# Substitutions in a nanobody designed against a PqqD family protein

The target, a PqqD family protein from Thermodesulfobacteriota: MKDTQKPIVNTTYTVEKFDDEILLYTEAGTQAVYLNDTAHTVWLLCKEDMTVGQMVQYLEQQYPEQQKLIRGDVTGALETLLENGVIGFTDED

The starting nanobody (VHH): QLQLVESGGGLVQAGGSMRLSCAASRNIHIDSMGWHRQAPGKQRELVAGINWELIRYADSVKGRFTISRDNTKNTVYLQMNSLKVEDTAVYYCAALVLRFLEDYWGQGTQVTVSS

Computed backbone of the complex, before any changes:
Amino acid sequence: MKDTQKPIVNTTYTVEKFDDEILLYTEAGTQAVYLNDTAHTVWLLCKEDMTVGQMVQYLEQQYPEQQKLIRGDVTGALETLLENGVIGFTDED
Amino acid sequence: QLQLVESGGGLVQAGGSMRLSCAASRNIHIDSMGWHRQAPGKQRELVAGINWELIRYADSVKGRFTISRDNTKNTVYLQMNSLKVEDTAVYYCAALVLRFLEDYWGQGTQVTVSS
Repeated sequence: MKDTQKPIVNTTYTVEKFDDEILLYTEAGTQAVYLNDTAHTVWLLCKEDMTVGQMVQYLEQQYPEQQKLIRGDVTGALETLLENGVIGFTDED
Repeated sequence: QLQLVESGGGLVQAGGSMRLSCAASRNIHIDSMGWHRQAPGKQRELVAGINWELIRYADSVKGRFTISRDNTKNTVYLQMNSLKVEDTAVYYCAALVLRFLEDYWGQGTQVTVSS
């Protein structure tokens, strides 16, 4: 996963919100994807047309006390979203 | 928890200019603000966005539109110059607030460009 890659959100997912949880599911599928706060944050940033590097840089700036953990948290969340079909990547860079 | 109030819009001749404004109802940290548009029968598309200090434009508006943000008032502006008929759309203000894990949208303002 490279900093120049840009995640693209799969728009076929339906979003449901319950208290502090987000549930994503497709109309065609029966599979649900639950997002914790980290994955929810990353998913929202994916909708902002940001690269992986831009997301990490922004979050490190906003949360300096967690700076050493942010890259791992972001890349882990993106891998989970990718494996569940919530996002894709364009390999143009 | 947040309302976005859009102003500006209306009818303008091709080649003309128009400025849109969008103000947030609360003075809180907003991570991103921007403008999207939706023409009849088309998908909503990003026009311009400001993520902290990163500014992005759709290719179709580069050099003609300018986005700016007044962080002290949580207000974003879109200056639209050299308007074309294909710029006709409903323009929506959007804001991202990560603290609330939420994005917010205005009700939209119509921009109509006549030839």

The target site is mostly helical, comprising D37, H40, T41, L44, L45, K47, E48, Q54, Y58 and Q62, plus D49 and M50 in a loop and K17 on a strand. The nanobody's CDR1 and CDR2 loops face target E48 and Y58, while CDR3 covers the surface around target L44.

Numbering is sequential along each chain, with no antibody scheme. All structures and outcomes here come from computation, not experiment. Each nanobody mutant is built on and compared with the baseline, the best design so far.

## 1. L101R

Q: CDR3's L101 rests against target D37, H40, T41 and L44, and its backbone hydrogen-bonds to H40. What does arginine do here?

A: The mutant ranks higher and becomes the baseline. R101 still touches target D37 and H40 and forms a salt bridge with D37, which probably outweighs the contacts given up. CDR2 contacts also shift, with nanobody N51 gaining a hydrogen bond to target E48.

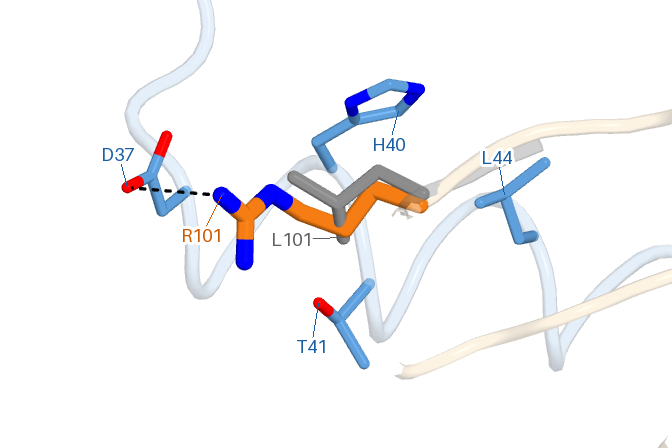
L101R, with the old side chain gray, the new one orange, and target D37, H40, T41 and L44 blue. Here and below, any dashes link polar atoms that lie close in one sampled model; the text counts only contacts that most of the models share.

## 2. W52V and D103Y

Q: CDR2's W52 touches target L45, M50 and Y58, and CDR3's D103 forms a salt bridge with target K47. How do valine and tyrosine compare?

A: The modelled interface improves, and both substitutions are kept. V52 touches only target Y58, while Y103 lies against target L44 and K47 and hydrogen-bonds to E48. Tyrosine's ring and hydroxyl may suit this partly nonpolar, partly charged patch, but neither substitution is tested alone.

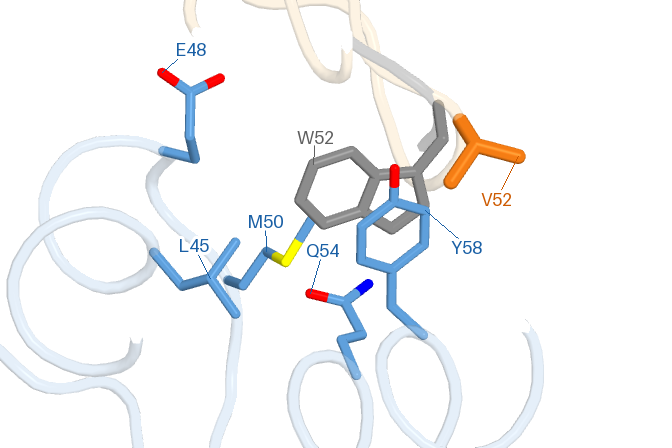
W52V with target L45, E48, M50, Q54 and Y58.

## 3. N51M and R101G

Q: CDR2's N51 hydrogen-bonds to the backbone and side chain of target E48. Nanobody R101 pairs with target D37 and touches H40 and L44. What follows from methionine and glycine?

A: The pair is expected to hurt, so the baseline stands. M51 meets target E48, M50 and Y58 without hydrogen bonds, and G101 only grazes the target. Losing polar partners at either position could explain the decline.

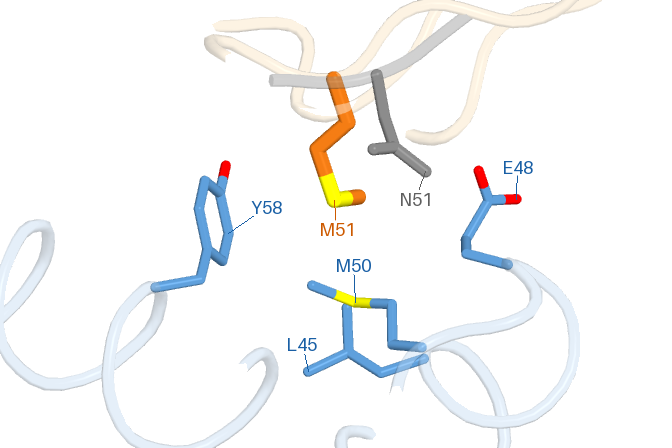
N51M with target L45, E48, M50 and Y58.

## 4. S32H

Q: CDR1's S32 touches target E48 and hydrogen-bonds to it. How does histidine fare?

A: It ranks far lower and is dropped. H32 keeps both interactions, but nanobody N51 loses its hydrogen bonds to target E48, and nanobody V52 leaves target Y58. The larger side chain seems to disturb CDR2.

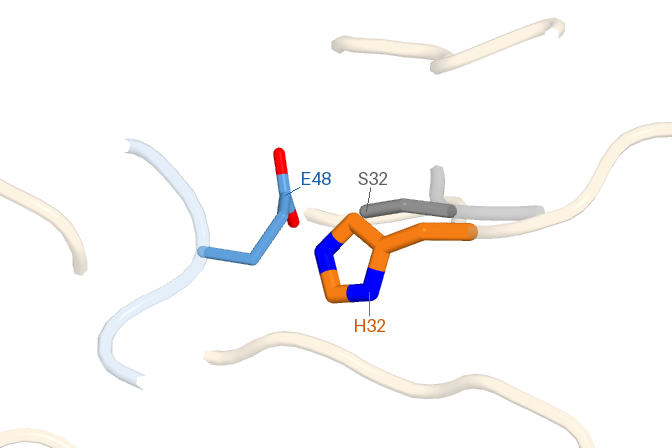
S32H beside target E48.

## 5. L54N and L98Y

Q: CDR2's L54 brushes target E48, D49 and Q54, while CDR3's L98 sits against target T41, L44 and L45. What happens with asparagine and tyrosine?

A: The modelled interface deteriorates sharply, and the baseline stays. The mutant cannot be placed reliably on the target, so no contacts explain the result. One possibility is that tyrosine is too bulky and polar for the patch under nanobody L98.

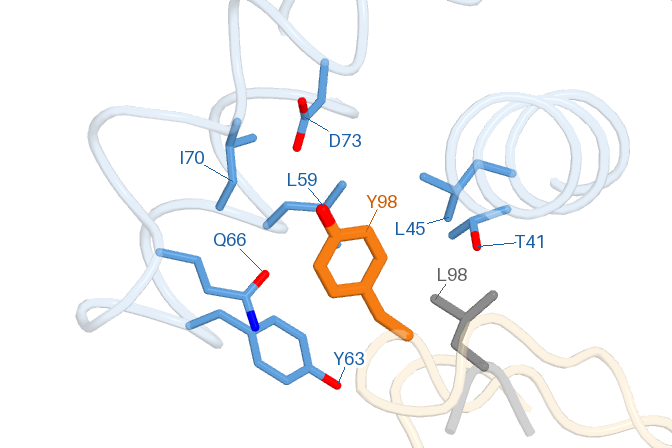
L98Y with nearby target residues, including T41, L45, L59 and Y63.

## 6. S32Y

Q: Nanobody S32 offers its hydroxyl to target E48. What if tyrosine takes its place?

A: The substitution is expected to hurt greatly and is set aside. No dependable model of the complex emerges. Tyrosine holds its hydroxyl much farther from the backbone, and its ring may not fit.

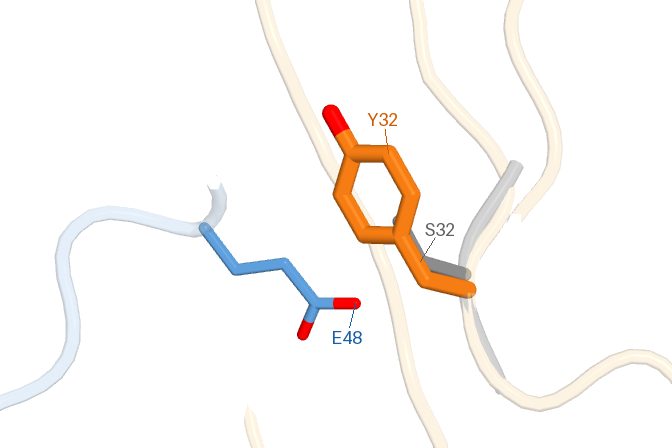
S32Y beside target E48.

## 7. E53S and L54N

Q: In CDR2, E53 touches target M50 and Q54, while L54 skims target E48, D49 and Q54. What do serine and asparagine change?

A: This mutant ranks higher and is the new baseline. S53 keeps the same partners, and N54 hydrogen-bonds to the backbone of target D49. The gain may come from that bond, from removing a negative charge near the target's acidic E48 and D49, or from both.

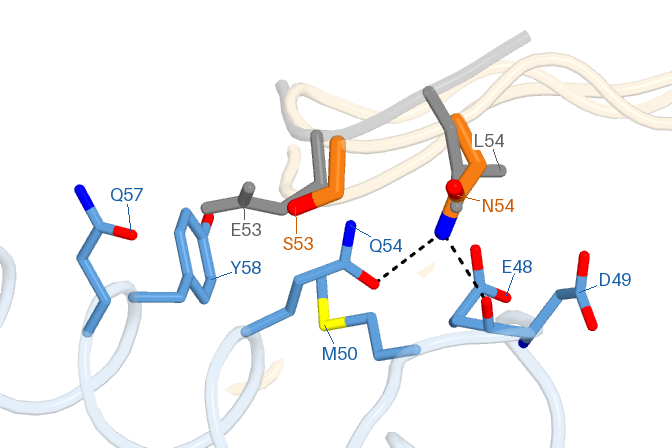
E53S and L54N with target E48, D49, M50, Q54, Q57 and Y58.

## 8. N51Y and V52L

Q: Nanobody N51 hydrogen-bonds to target E48, and nanobody V52 leans on target Y58. What comes of enlarging both?

A: The result ranks far lower, and neither substitution is kept. Y51 touches target M50 and Y58 but makes no bonds to E48, while L52 stays on target Y58. Nanobody S53 also loses its contacts. As with N51M, the missing hydrogen bonds are a plausible cause, though neither mutant isolates position 51.

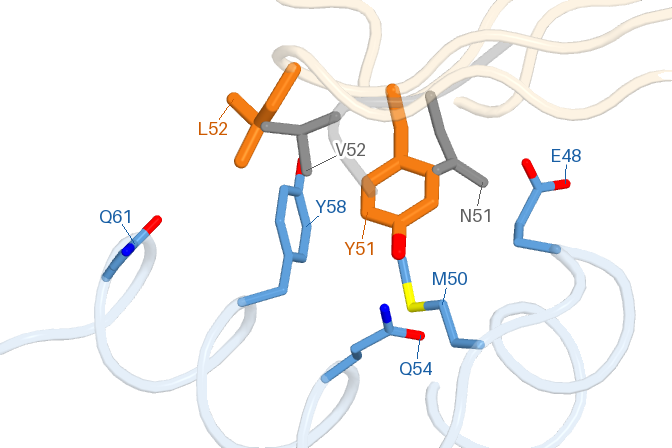
N51Y and V52L with target E48, M50, Q54, Y58 and Q61.

## 9. V52M and R56E

Q: Nanobody V52 touches target Y58. CDR2's R56 forms a salt bridge with target E48, touches D49 and hydrogen-bonds to the K47 backbone. How do methionine and glutamate perform?

A: Together they are expected to hurt badly, leaving the baseline unchanged. The mutant's placement is uncertain. Glutamate would bring a negative charge beside target E48 and D49, so repulsion is a likely contributor.

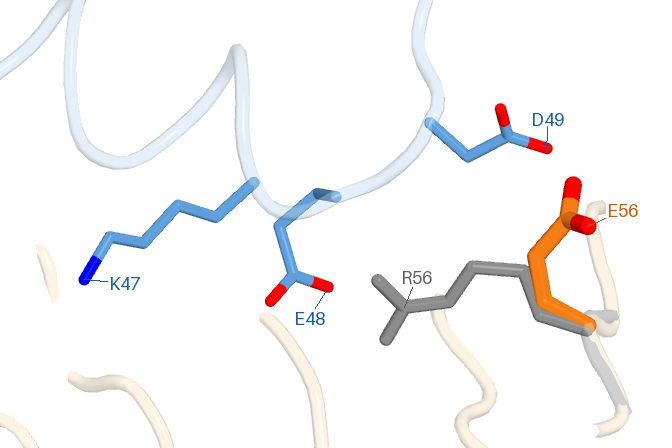
R56E, laid onto the baseline's pose, with target K47, E48 and D49.

## 10. N54Y

Q: Nanobody N54 hydrogen-bonds to the backbone of target D49. What is the effect of tyrosine?

A: The modelled interface deteriorates markedly, so asparagine stays. Y54 bonds to the target backbone at E48, D49 and M50 and touches target Q54. However, nanobody N51 loses its bonds to target E48, and nanobody H29 no longer rests against target Q62. The local gains apparently cost more valuable interactions elsewhere.

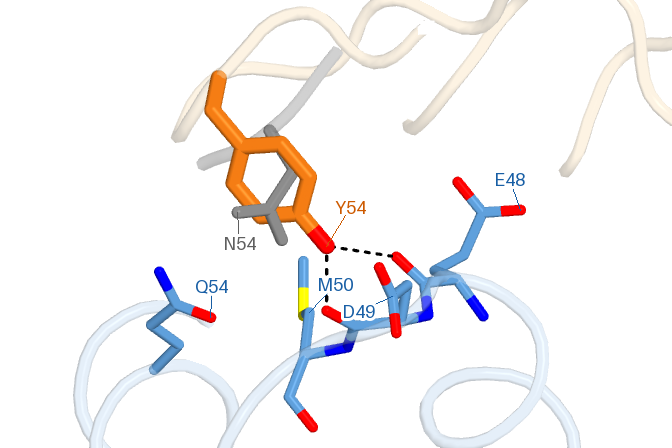
N54Y with target E48, D49, M50 and Q54.

## 11. S32Y and R101Y

Q: Nanobody S32 bonds to target E48, while nanobody R101 pairs with target D37 and touches H40 and L44. What if both become tyrosine?

A: The mutant ranks far lower and is discarded, with no trustworthy structure to inspect. S32Y alone has a similar effect in mutant 6, so any added cost of removing the arginine's charge is unknown.

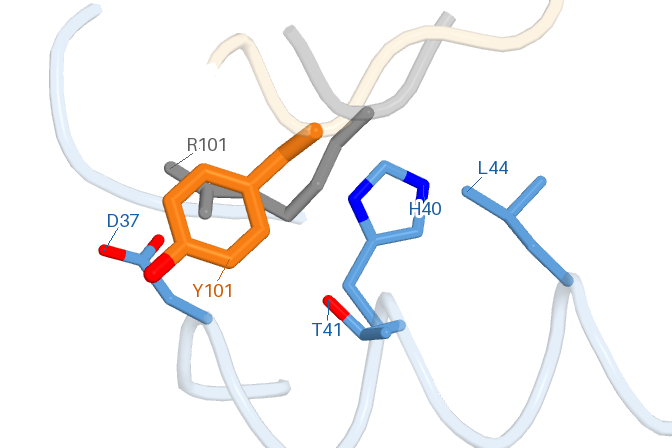
R101Y with target D37, H40, T41 and L44.

## 12. S32D and L98V

Q: Nanobody S32 bonds to target E48, and nanobody L98 covers target T41, L44 and L45. Where do aspartate and valine leave the design?

A: It ranks far below the baseline, which is retained. The prediction settles on no reliable arrangement. Aspartate may repel target E48, and the shorter valine may fall short of the nonpolar patch.

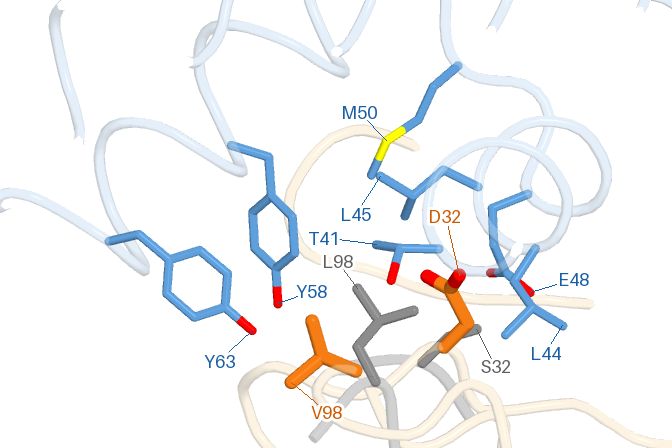
L98V and S32D, laid onto the baseline's pose, with target residues including T41, L44, L45 and E48.

## 13. S32H

Q: Nanobody S32 still hydrogen-bonds to target E48. How does histidine fare now that the baseline carries E53S and L54N?

A: Again it is expected to hurt greatly and is not adopted. This time the complex is too uncertain to read contacts from. The repeat suggests that position 32 has little room with either version of CDR2.

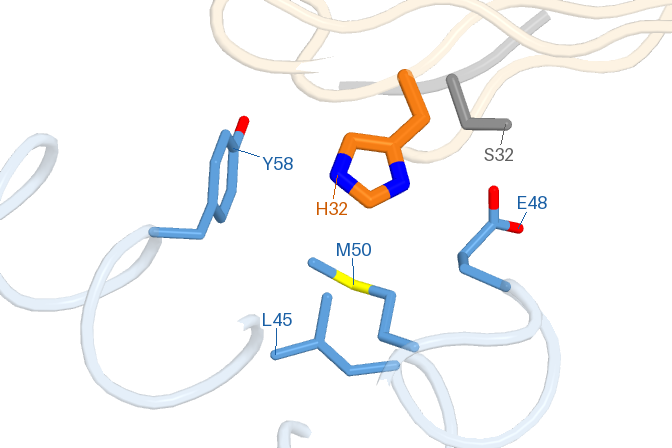
S32H with target L45, E48, M50 and Y58.

## 14. L96Y and Y103R

Q: In CDR3, L96 lies against target L44 and E48, while Y103 touches target L44 and hydrogen-bonds to E48. What do tyrosine and arginine bring?

A: The modelled interface deteriorates severely, and both are dropped. Without a credible placement, the cause is open. Tyrosine might crowd position 96, or arginine at 103 might sit poorly near the positive target K47.

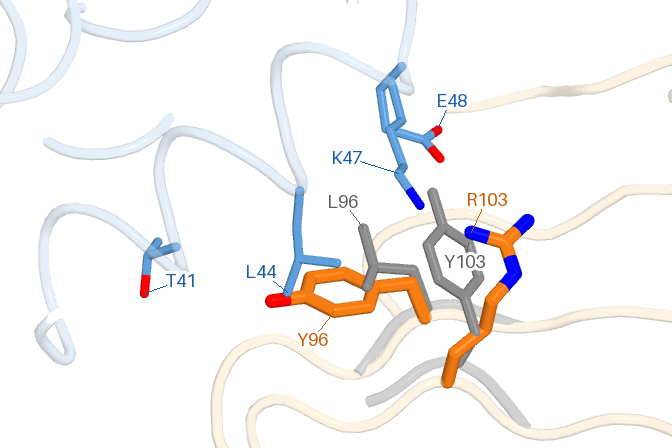
L96Y and Y103R, laid onto the baseline's pose, with target T41, L44, K47 and E48.

## 15. V52W and S53T

Q: Nanobody V52 touches target Y58, and nanobody S53 touches target M50 and Q54. What happens when tryptophan returns, now beside threonine?

A: The mutant ranks lower, so the baseline holds. W52 reaches target M50 as well as Y58, while T53 keeps only target Q54. Nanobody L98 trades target T41 for Y58. Extra bulk in CDR2 may shift the fit, though either substitution could be responsible.

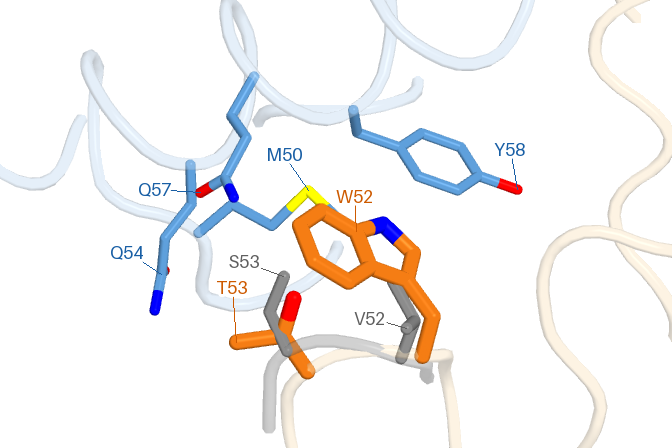
V52W and S53T with target M50, Q54, Q57 and Y58.

## 16. D31F and N54Q

Q: CDR1's D31 touches and hydrogen-bonds to target Y58, and nanobody N54 bonds to the target D49 backbone. How do phenylalanine and glutamine compare?

A: They are expected to hurt a great deal and are left out. The model gives no reliable contacts. Phenylalanine's side chain cannot replace aspartate's hydrogen bond, and glutamine's longer reach may misplace its amide.

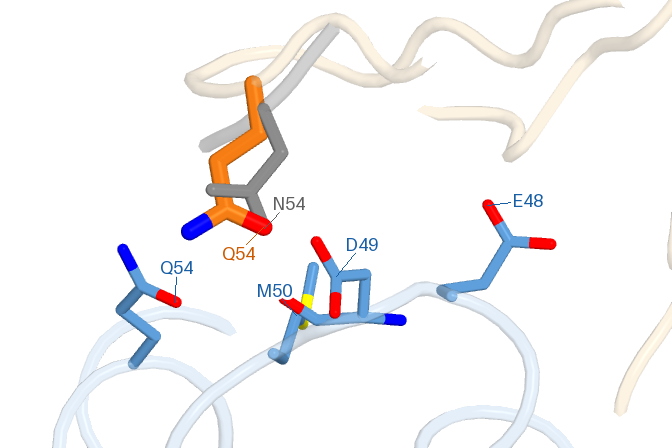
N54Q, laid onto the baseline's pose, with target E48, D49, M50 and Q54.

## 17. D31P and N51D

Q: Nanobody D31 and N51 hydrogen-bond to target Y58 and E48, respectively. What results from proline and aspartate?

A: The design ranks far lower and is not carried forward. Its position on the target is unresolved. Proline may distort CDR1, while aspartate at 51 replaces a hydrogen-bond donor with a charge likely to repel target E48.

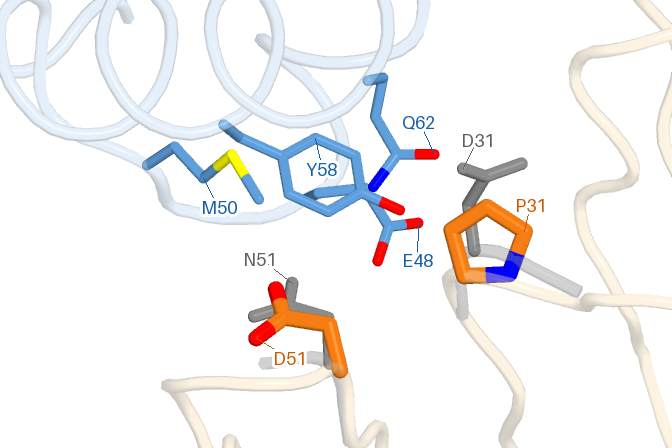
N51D and D31P, laid onto the baseline's pose, with target E48, M50, Y58 and Q62.

## 18. H29N and V52F

Q: CDR1's H29 hydrogen-bonds to target Y58 and Q62 and rests against Q62. Nanobody V52 touches target Y58. What do asparagine and phenylalanine do?

A: The modelled interface deteriorates, and the baseline remains. N29 keeps only the bond to target Q62, F52 touches target Y58 and Q61, and nanobody S32 sits less closely against target E48. Either the lost bond to target Y58 or the added bulk could account for this.

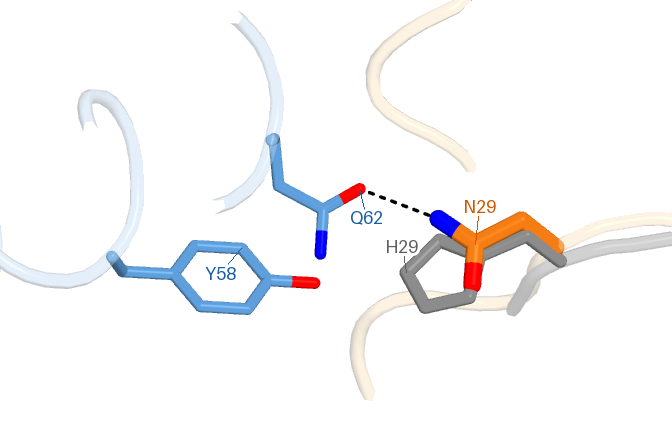
H29N with target Y58 and Q62.

## The resulting design

The best design overall is mutant 7, which carries W52V, E53S, L54N, L101R and D103Y. It ranks far higher than the start, and its interface is predicted with moderate confidence.

Its sequence: QLQLVESGGGLVQAGGSMRLSCAASRNIHIDSMGWHRQAPGKQRELVAGINVSNIRYADSVKGRFTISRDNTKNTVYLQMNSLKVEDTAVYYCAALVLRFREYYWGQGTQVTVSS

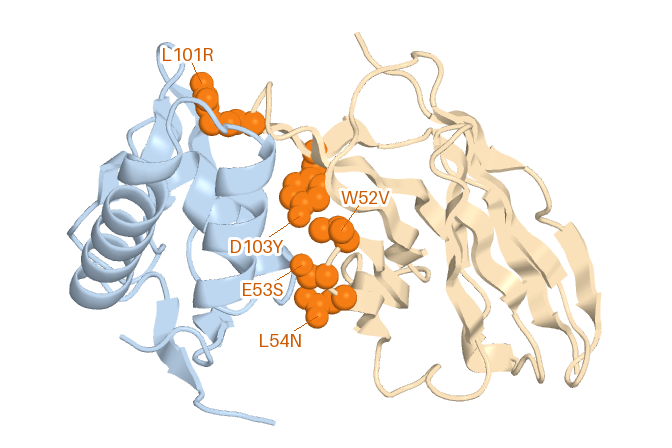
The whole final complex, with the target pale blue, the nanobody pale orange, and side chains that differ from the start as orange spheres.

## What this target wants from a binder

The predictions favor hydrogen-bond donors and positive charge around target E48, supplied by nanobody S32, N51, R56 and Y103. The case for a small side chain at 32 is the clearest, since histidine and tyrosine each rank far lower on their own. Asparagine at nanobody position 54, bonding to the target D49 backbone, also outranks tyrosine directly. Most other preferences rest on paired substitutions and are less certain.

In CDR3, the models favor leucines at 96 and 98 over the nonpolar patch around target L44. They also favor arginine at 101, opposite target D37, a gain seen with that substitution alone. Nanobody E102 pairs with target K17 but is never varied. Around target Y58, the preferred nanobody residues are the hydrogen-bonding H29 and D31 and a compact V52, with a small S53 against target M50 and Q54.

The predictions argue against acidic side chains facing target E48, and against aromatic bulk at nanobody positions 32, 54 and probably 51 and 52. Above all, they disfavor extra contacts that come at the expense of the hydrogen bonds to target E48.